Mutating a minibinder against human FAM3B

The starting design is a helical minibinder of 77 residues, set against the human protein FAM3B. All structures and binding changes here come from computer prediction, not laboratory measurement.

Target sequence: ELIPDAPLSSAAYSIRSIGERPVLKAPVPKRQKCDHWTPCPSDTYAYRLLSGGGRSKYAKICFEDNLLMGEQLGNVARGINIAIVNYVTGNVTATRCFDMYEGDNSGPMTKFIQSAAPKSLLFMVTYDDGSTRLNNDAKNAIEALGSKEIRNMKFRSSWVFIAAKGLELPSEIQREKINHSDAKNNRYSGWPAEIQIEGCIPKERS

Starting binder: GLSKKEIAFLKFLLENGAMSDLYLNYKDLPEGFKEEAIKEAGISEEDLQEIYEKKNDLIGDLSEEEAIEKFKKEVRQ

Computed backbone of the complex, before any changes:
């Protein structure tokens, strides 16, 4: 069932068998939904949130093997980047980025967060700086969603966060990480270091 | 140059489209990534840790795309 004499590649399969139809289980692919290295259980949604890093690496939000926000989509910008997913269907309902370094975008961001319907998942990641223009109303809104780190945001902190509206996530799901650009062990002097969370969110029972 | 361990690990990253994991801190790496890297690259966990401690020497200020291009050339030998 393996490739003949050529080096193995995804395009070089040859299967020949006279009168044979073996029923074999396919090998588990190395890379899973959202580039997980270990498959999520059935009846869960895979997710992976990656913050921006350094001067040039854009943040990413992946859900169920779909990139919801990322550089190649052109929908990630400096600040806080938010994707909203319908928990019941698994479909993305909205994505938006909010510059938190310049301008007055905390109000619009707060309204966007508050507009999410019940039974929504909200995924948030920073790129560059998510702190400078982040006002108290926005911090209150994010804290009300269960963030324990939003008030600890500093200039160019890396921050990733998952929230749910109208449902509870199991406690074992890692929901939030933060890293400070002025920490002694930060990889970049004064710039965000990449951080991520990934995991498997149980789907609603049928 | 690159050590034999570094070459093996970089080949693993390139073959699996996993260059982004090089940019994470070691403590934030998924366990599945570490297990597969150790197995496929044939390095110890201590070797992997050492590579991550020195990774700034490998990638400097390169973007993920630039690192991919650089290492494709270097691992060919």
């Amino acid at each position: 069932e393996l490739i003949p004499d050529a080096p193995l590649s995804s395009a070089a399969y040859s299967i020949r068998s006279i009168g044979e139809r073996p029923v074999l289980k396919a090998p588990v692919p190395k890379r899973q939904k959202c580039d997980h290295w270990t498959p999520c259980p059935s009846d869960t949604y895979a997710y992976r949130l990656l913050s921006g890093g350094g001067r040039s690496k854009y943040a990413k939000i992946c859900f169920e093997d779909n990139l919801l926000m990322g550089e190649q989509l052109g929908n990630v910008a400096r600040g806080i980047n938010i994707a909203i997913v319908n928990y019941v269907t698994g479909n993305v309902t909205a994505t938006r980025c909010f510059d938190m370094y310049e301008g007055d975008n905390s109000g619009p961001m707060t309204k966007f967060i508050q507009s999410a319907a019940p039974k929504s998942l909200l995924f948030m990641v920073t790129y560059d700086d998510g702190s400078t223009r982040l006002n108290n109303d926005a911090k209150n809104a994010i804290e009300a969603l269960g963030s324990k780190e939003i008030r600890n945001m500093k200039f160019r902190s890396s921050w990733v966060f998952i929230a749910a509206k109208g449902l509870e996530l199991p406690s074992e799901i890692q929901r939030e990480k933060i890293n400070h650009s002025d920490a002694k062990n930060n990889r970049y002097s004064g710039w965000p270091a990449e951080i991520q969370i990934e995991g498997c969110i149980p789907k609603e029972r049928s | 140059g690159l050590s034999k361990k570094e070459i093996a690990f970089l080949k693993f990253l390139l073959e699996n489209g996993a260059m982004s994991d090089l940019y994470l801190n070691y403590k934030d790496l998924p366990e599945g990534f570490k297990e597969e890297a150790i197995k496929e690259a044939g390095i110890s966990e201590e070797d992997l840790q050492e590579i991550y401690e020195k990774k700034n020497d490998l990638i400097g200020d390169l973007s993920e795309e630039e690192a991919i291009e650089k290492f494709k050339k270097e691992v060919r030998q």

Binder residues F12, N16, A18, F33 and E36 gather around target W37, while binder Y23 and L24 lie against target E194. Binder D28, E40 and E64 form salt bridges with target K177, K30 and K57, respectively, and binder N56 hydrogen-bonds to target R187.

1. Does G17Q reduce binding to the target? No, predicted binding increases. This loop glycine only grazes target R31, whereas glutamine hydrogen-bonds to it through the backbone, and binder D21 gains a salt bridge to the same arginine. The benefit may come from how the loop sits. This becomes the working design.

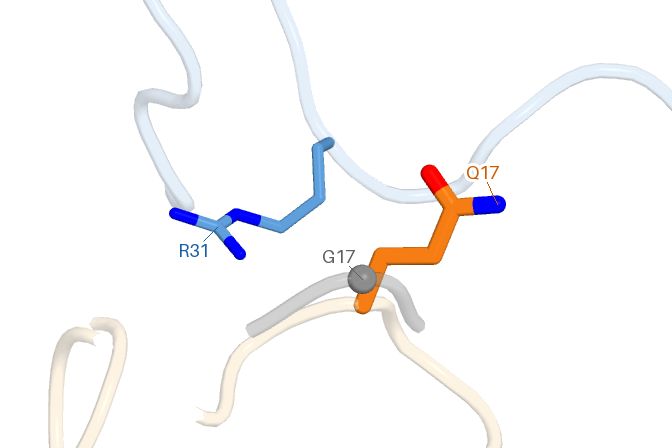
G17Q beside target R31, with the old side chain gray, the new one orange and target residues blue. Dashes in these pictures mark polar contacts in a single prediction; a bond that most other predictions lack is treated as absent in the text.

2. Does the F12I, S20Q, L24N, E64Y variant lose or gain affinity? It loses a great deal of predicted affinity, and no reliable pose emerges. Binder F12 and L24 originally cover target W37 and E194 through Q196, and binder E64 pairs with target K57. Lost packing and lost charge could both contribute.

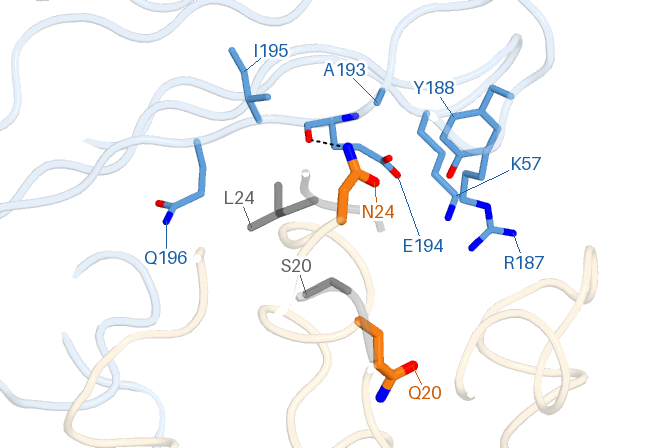
L24N and S20Q, with target K57, E194, I195 and Q196.

3. What is the net effect of Y23R, L24R, K27E and N56D? A gain in predicted binding, and all four are kept. The binder shifts, and salt bridges join its R23 (helix 2), R24 (loop) and D56 (helix 4) to target E194, E198 and R187, respectively. The two new arginines also hydrogen-bond to the target backbone at Y58 and D35; binder E27 makes no lasting contact. Matching charges plausibly helps, though no single mutation can take the credit.

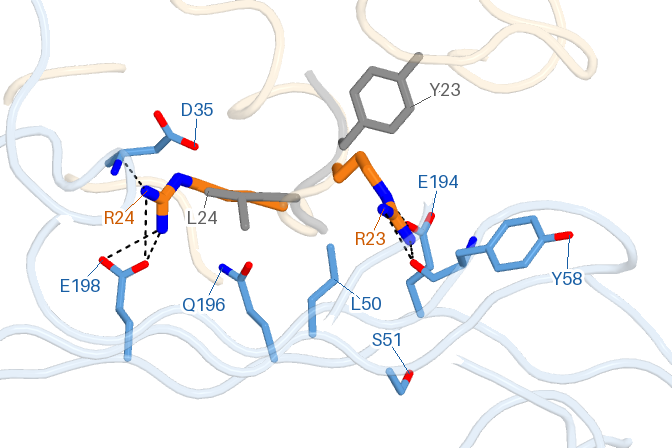
Y23R and L24R near target D35, Y58, E194 and E198, with the old binder overlaid on the new pose.

4. Do K11W, L14Y, R24Y and G32F together hurt or help? They hurt predicted binding badly, leaving the binder's placement uncertain. Tyrosine cannot keep binder R24's salt bridge to target E198, and the other mutations add bulky rings to helices 1 and 3 where there was little or no target contact. Either could be responsible.

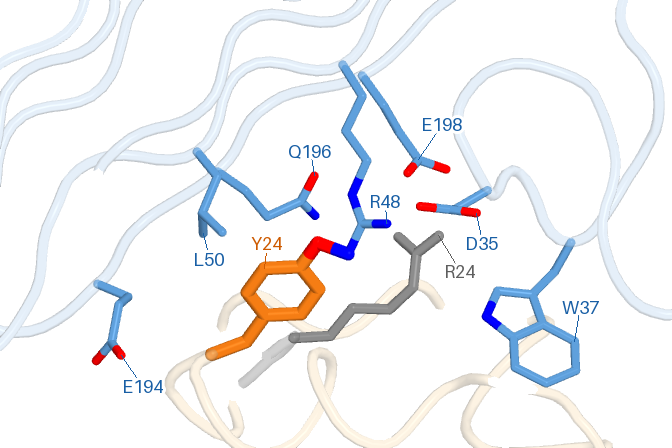
R24Y, with target D35, R48, Q196 and E198.

5. Does R23I with R76K reduce binding? Yes, predicted binding falls sharply. Isoleucine still touches target L50 but gives up the salt bridge to target E194 and the hydrogen bond to target Y58, and the pose moves. Binder R76 in helix 5 hardly meets the target, making position 23 the likelier cause.

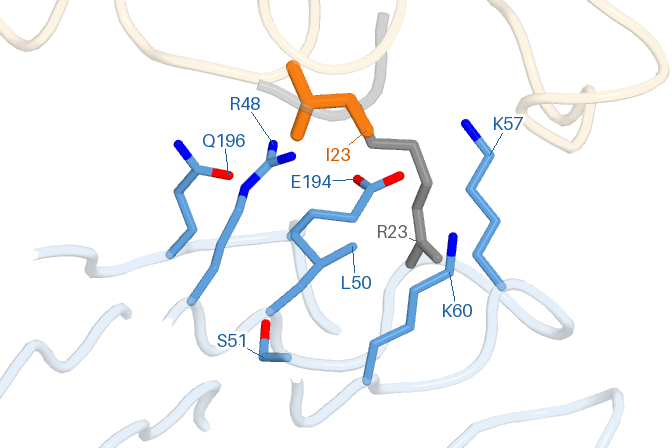
R23I, with target L50, K60 and E194.

6. Does the D56T variant lose or gain affinity? Neither, by prediction, so the working design keeps D56. Threonine stays against target R187 and Y188 without aspartate's salt bridge or hydrogen bond, but it also avoids the nearby negative charge of target E194. These effects may roughly cancel.

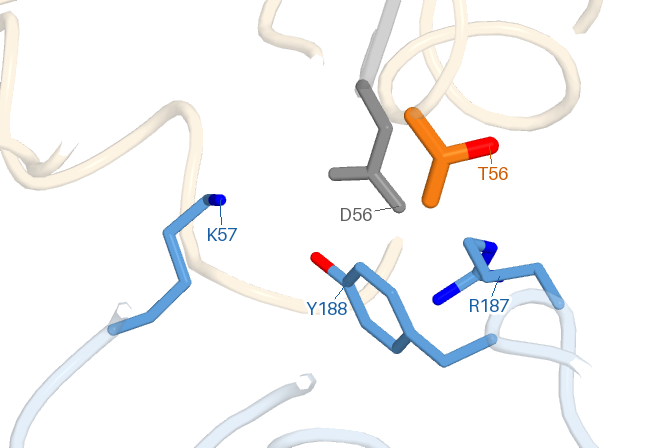
D56T, with target K57, R187 and Y188.

7. What does E15D do to binding overall? It has essentially no predicted effect and is not adopted at this step. Both acids hydrogen-bond to target K30 through the backbone of binder helix 1, which may explain why side-chain length matters little.

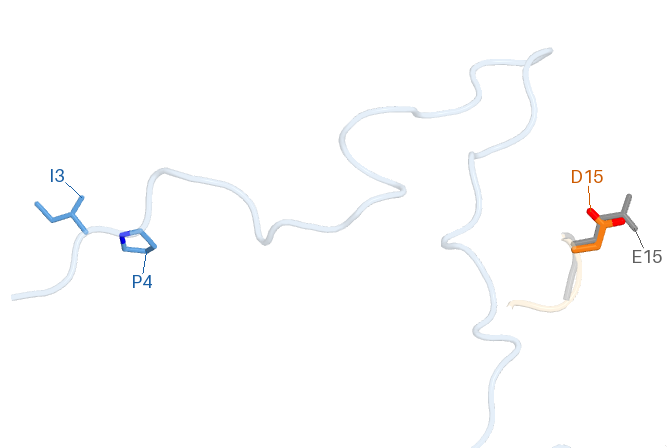
E15D, with target I3 and P4.

8. Does pairing E15D with Q17G hurt or help? It helps predicted binding, and both enter the working design. These positions let go of target K30 and R31 as the binder resettles. Binder D21 gains a hydrogen bond to target W37, and binder R23 gains one to the backbone of target K57. Since E15D alone is neutral, restoring glycine seems to matter, perhaps by freeing the loop. The best residue at 17 evidently depends on the surrounding sequence.

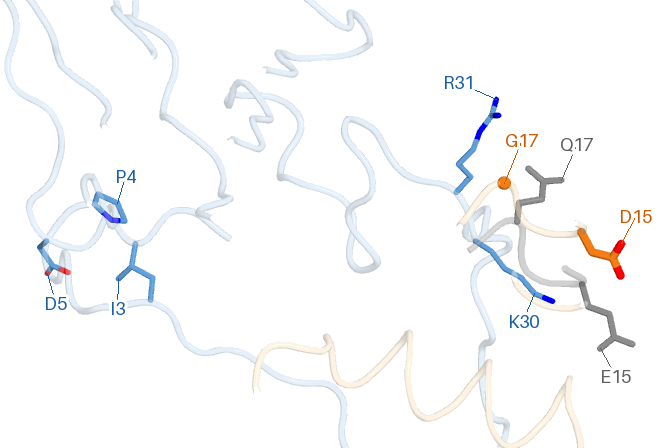
Q17G and E15D, with target K30 and R31.

9. Do F12W, F33L, E36I and E64K reduce binding? Yes, severely in the prediction, which finds no dependable pose. The first three mutations reshape the binder's cradle for target W37, while E64K reverses a charge paired with target K60. Their effects cannot be separated.

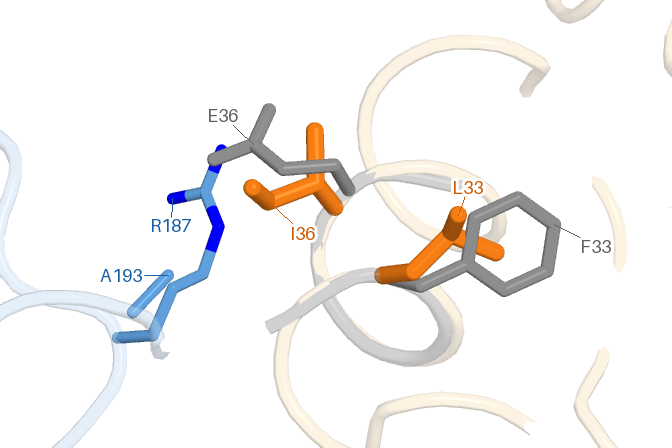
E36I and F33L near target R187 and A193, with the old binder overlaid on the new pose.

10. Is affinity lost or gained with D47E? Predicted affinity is lost. Neither acid at this helix 4 position holds a target contact. Hydrogen bonds to target W37 and E71 disappear elsewhere, but the contacts do not explain how this mild mutation causes that.

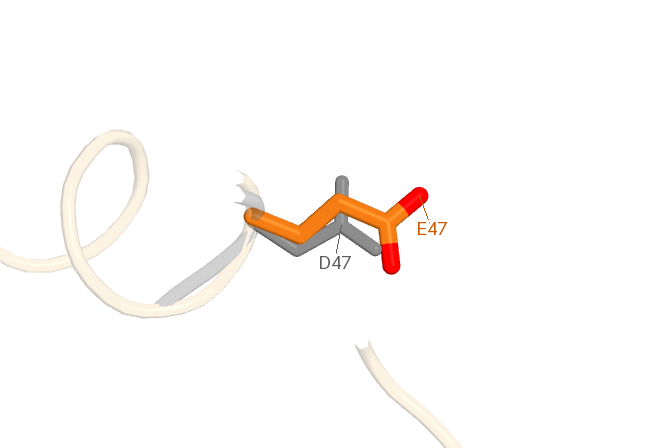
D47E, with the old binder overlaid on the new pose and no target residue close enough to draw.

11. What is the net effect of R24H, D56Y, D61H and E64Y? A large loss in predicted binding, with no trustworthy pose. The step removes the binder charges that pair with target E198, R187 and K60, and alters a loop residue whose backbone bonds to target S56. Losing these together may be too much.

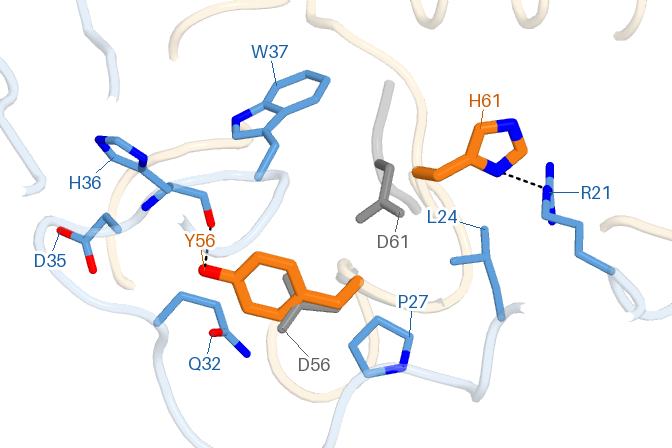
D56Y and D61H near target D35, H36 and W37, with the old binder overlaid on the new pose.

12. Does F33L with D56Q hurt or help? It hurts predicted binding. Leucine in helix 3 still meets target W37, though without an aromatic ring. Glutamine rests on target Y188 but lacks aspartate's hydrogen bond there and its salt bridge to target R187. Either mutation may contribute.

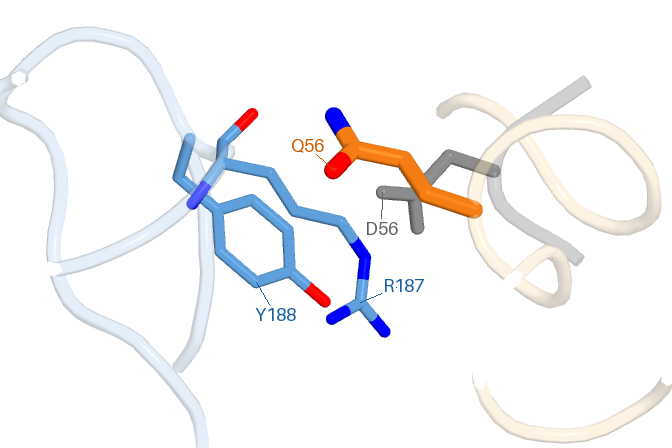
D56Q, with target R187 and Y188.

13. Does D56M reduce binding? Yes, predicted binding drops steeply, and the binder has no convincing placement. Methionine cannot reproduce aspartate's polar bonds to target R187 and Y188. Since threonine is tolerated in step 6, albeit in an earlier working design, the site may need a short polar side chain more than a charge.

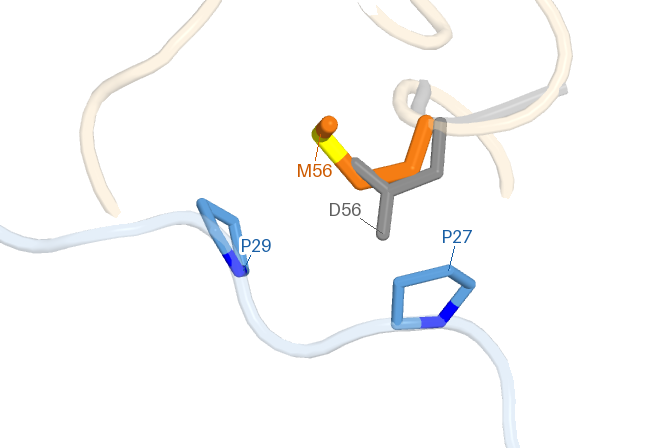
D56M near target P27 and P29, with the old binder overlaid on the new pose.

14. Does the S20E, R24Y, F33L, A41G variant lose or gain affinity? It loses heavily by prediction, and its pose is unresolved. It replaces binder S20, which hydrogen-bonds to target R48 and K60, along with the binder's partner for target E198 and a ring against target W37. Glycine might also loosen helix 3.

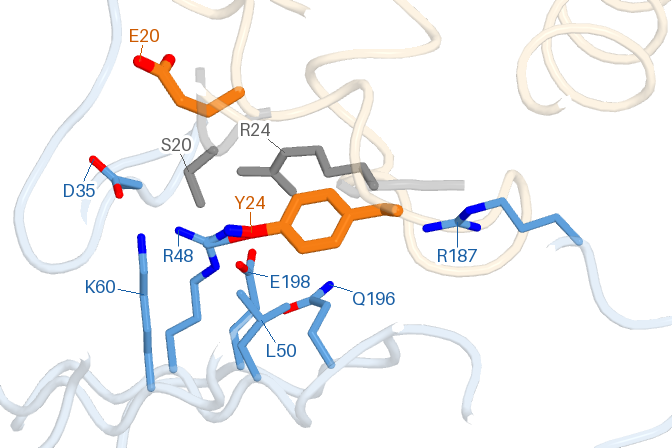
R24Y and S20E, with target D35, R48, K60 and E198.

15. What do N16Y, D21M, R24E and E64D do overall? They cause a large predicted loss, with no well-defined complex. R24E puts an acid where arginine paired with target E198, D21M removes the carboxylate beside target W37, and E64D shortens the reach toward target K60. Charge repulsion is one possible cause among several.

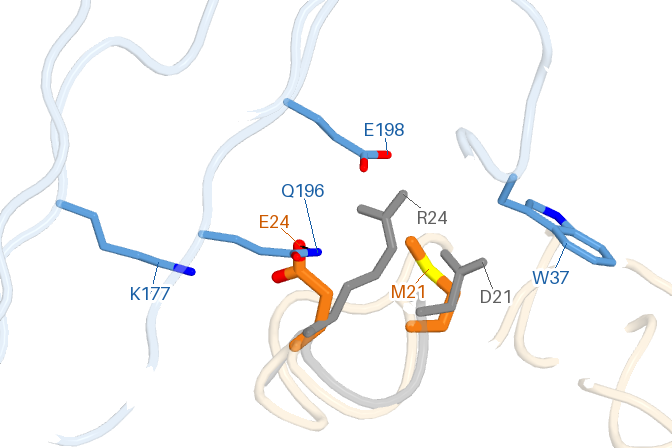
R24E and D21M near target W37, K177 and E198, with the old binder overlaid on the new pose.

16. Do I7K, S20E, D56N and S63V hurt or help? They hurt predicted binding. In a shifted pose, binder E20 forms salt bridges with target R48 and K60 but crowds the acidic target D35. Binder N56 lacks the salt bridge to target R187, binder V63 loses the loop's hydrogen bond to target E71, and binder K7 stays off the interface.

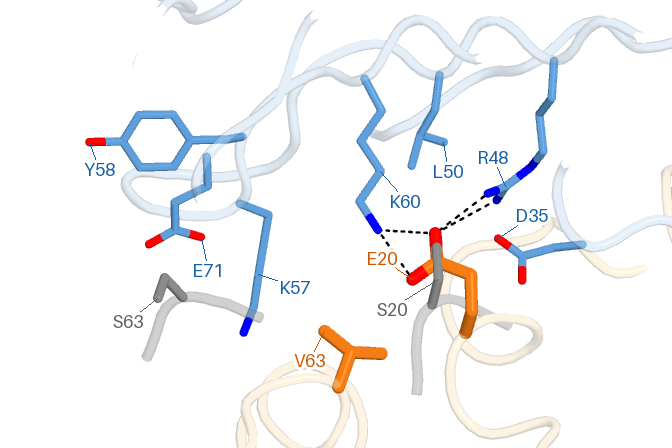
S20E and S63V, with target D35, R48, K60 and E71.

17. Does S20E with E65N reduce binding? Yes, predicted binding declines. The glutamate in helix 2 again pairs with target R48 and K60 while pressing on target D35, and binder N65 in helix 5 loses hold of target E71. Repulsion, the lost contact or both may outweigh the new salt bridges.

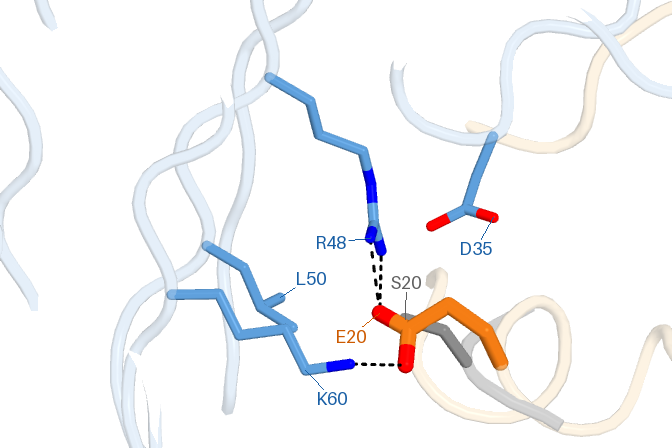
S20E, with target D35, R48, L50 and K60.

18. Is affinity lost or gained with R24Y and D61E? Much predicted affinity is lost, and no credible pose remains. D61E keeps the charge of a residue that meets target S56 through its backbone. Suspicion therefore falls more on losing arginine's bonds to target D35 and E198, though R24Y is never tested alone.

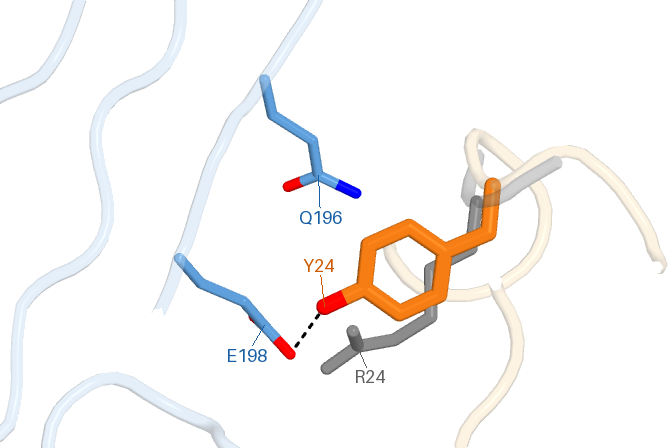
R24Y near target Q196 and E198, with the old binder overlaid on the new pose.

The best design overall is the working design from step 8: GLSKKEIAFLKFLLDNGAMSDLRRNYEDLPEGFKEEAIKEAGISEEDLQEIYEKKDDLIGDLSEEEAIEKFKKEVRQ

It carries E15D, Y23R, L24R, K27E and N56D, with glycine restored at 17. Its interface is confidently modelled, and its predicted binding is far better than the start's.

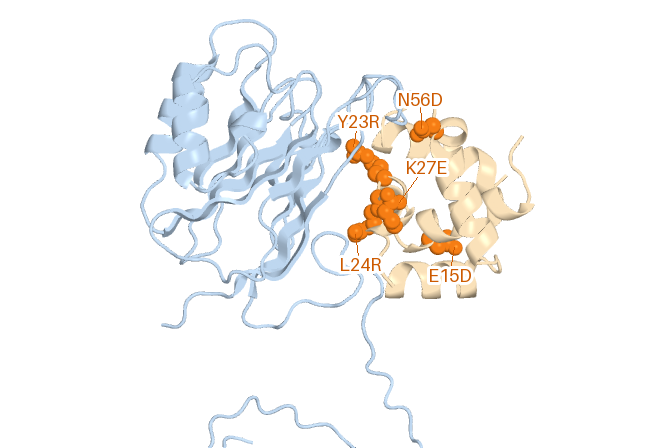
The final complex, with the target pale blue, the binder pale orange and side chains that differ from the start as orange spheres.

What does FAM3B want from a binder? The predictions favor arginines at binder positions 23 and 24, reaching target E194, E198 and the target backbone, and a short polar residue at binder 56, such as aspartate, against target R187 and Y188. The favored design surrounds target W37 with binder F12, D21, P30, F33 and E36, and pairs binder acids at 28, 40 and 64 with target lysines. It keeps a small serine at 20 and a flexible glycine at 17, while binder residues 59 to 65 line target S56, K57, Y58 and E71, largely through backbone hydrogen bonds.

The predictions disfavor long or bulky residues at binder 56. On evidence from combined mutations only, they also disfavor replacing either arginine, rebuilding the cradle around target W37, or placing glutamate at binder 20 beside target D35.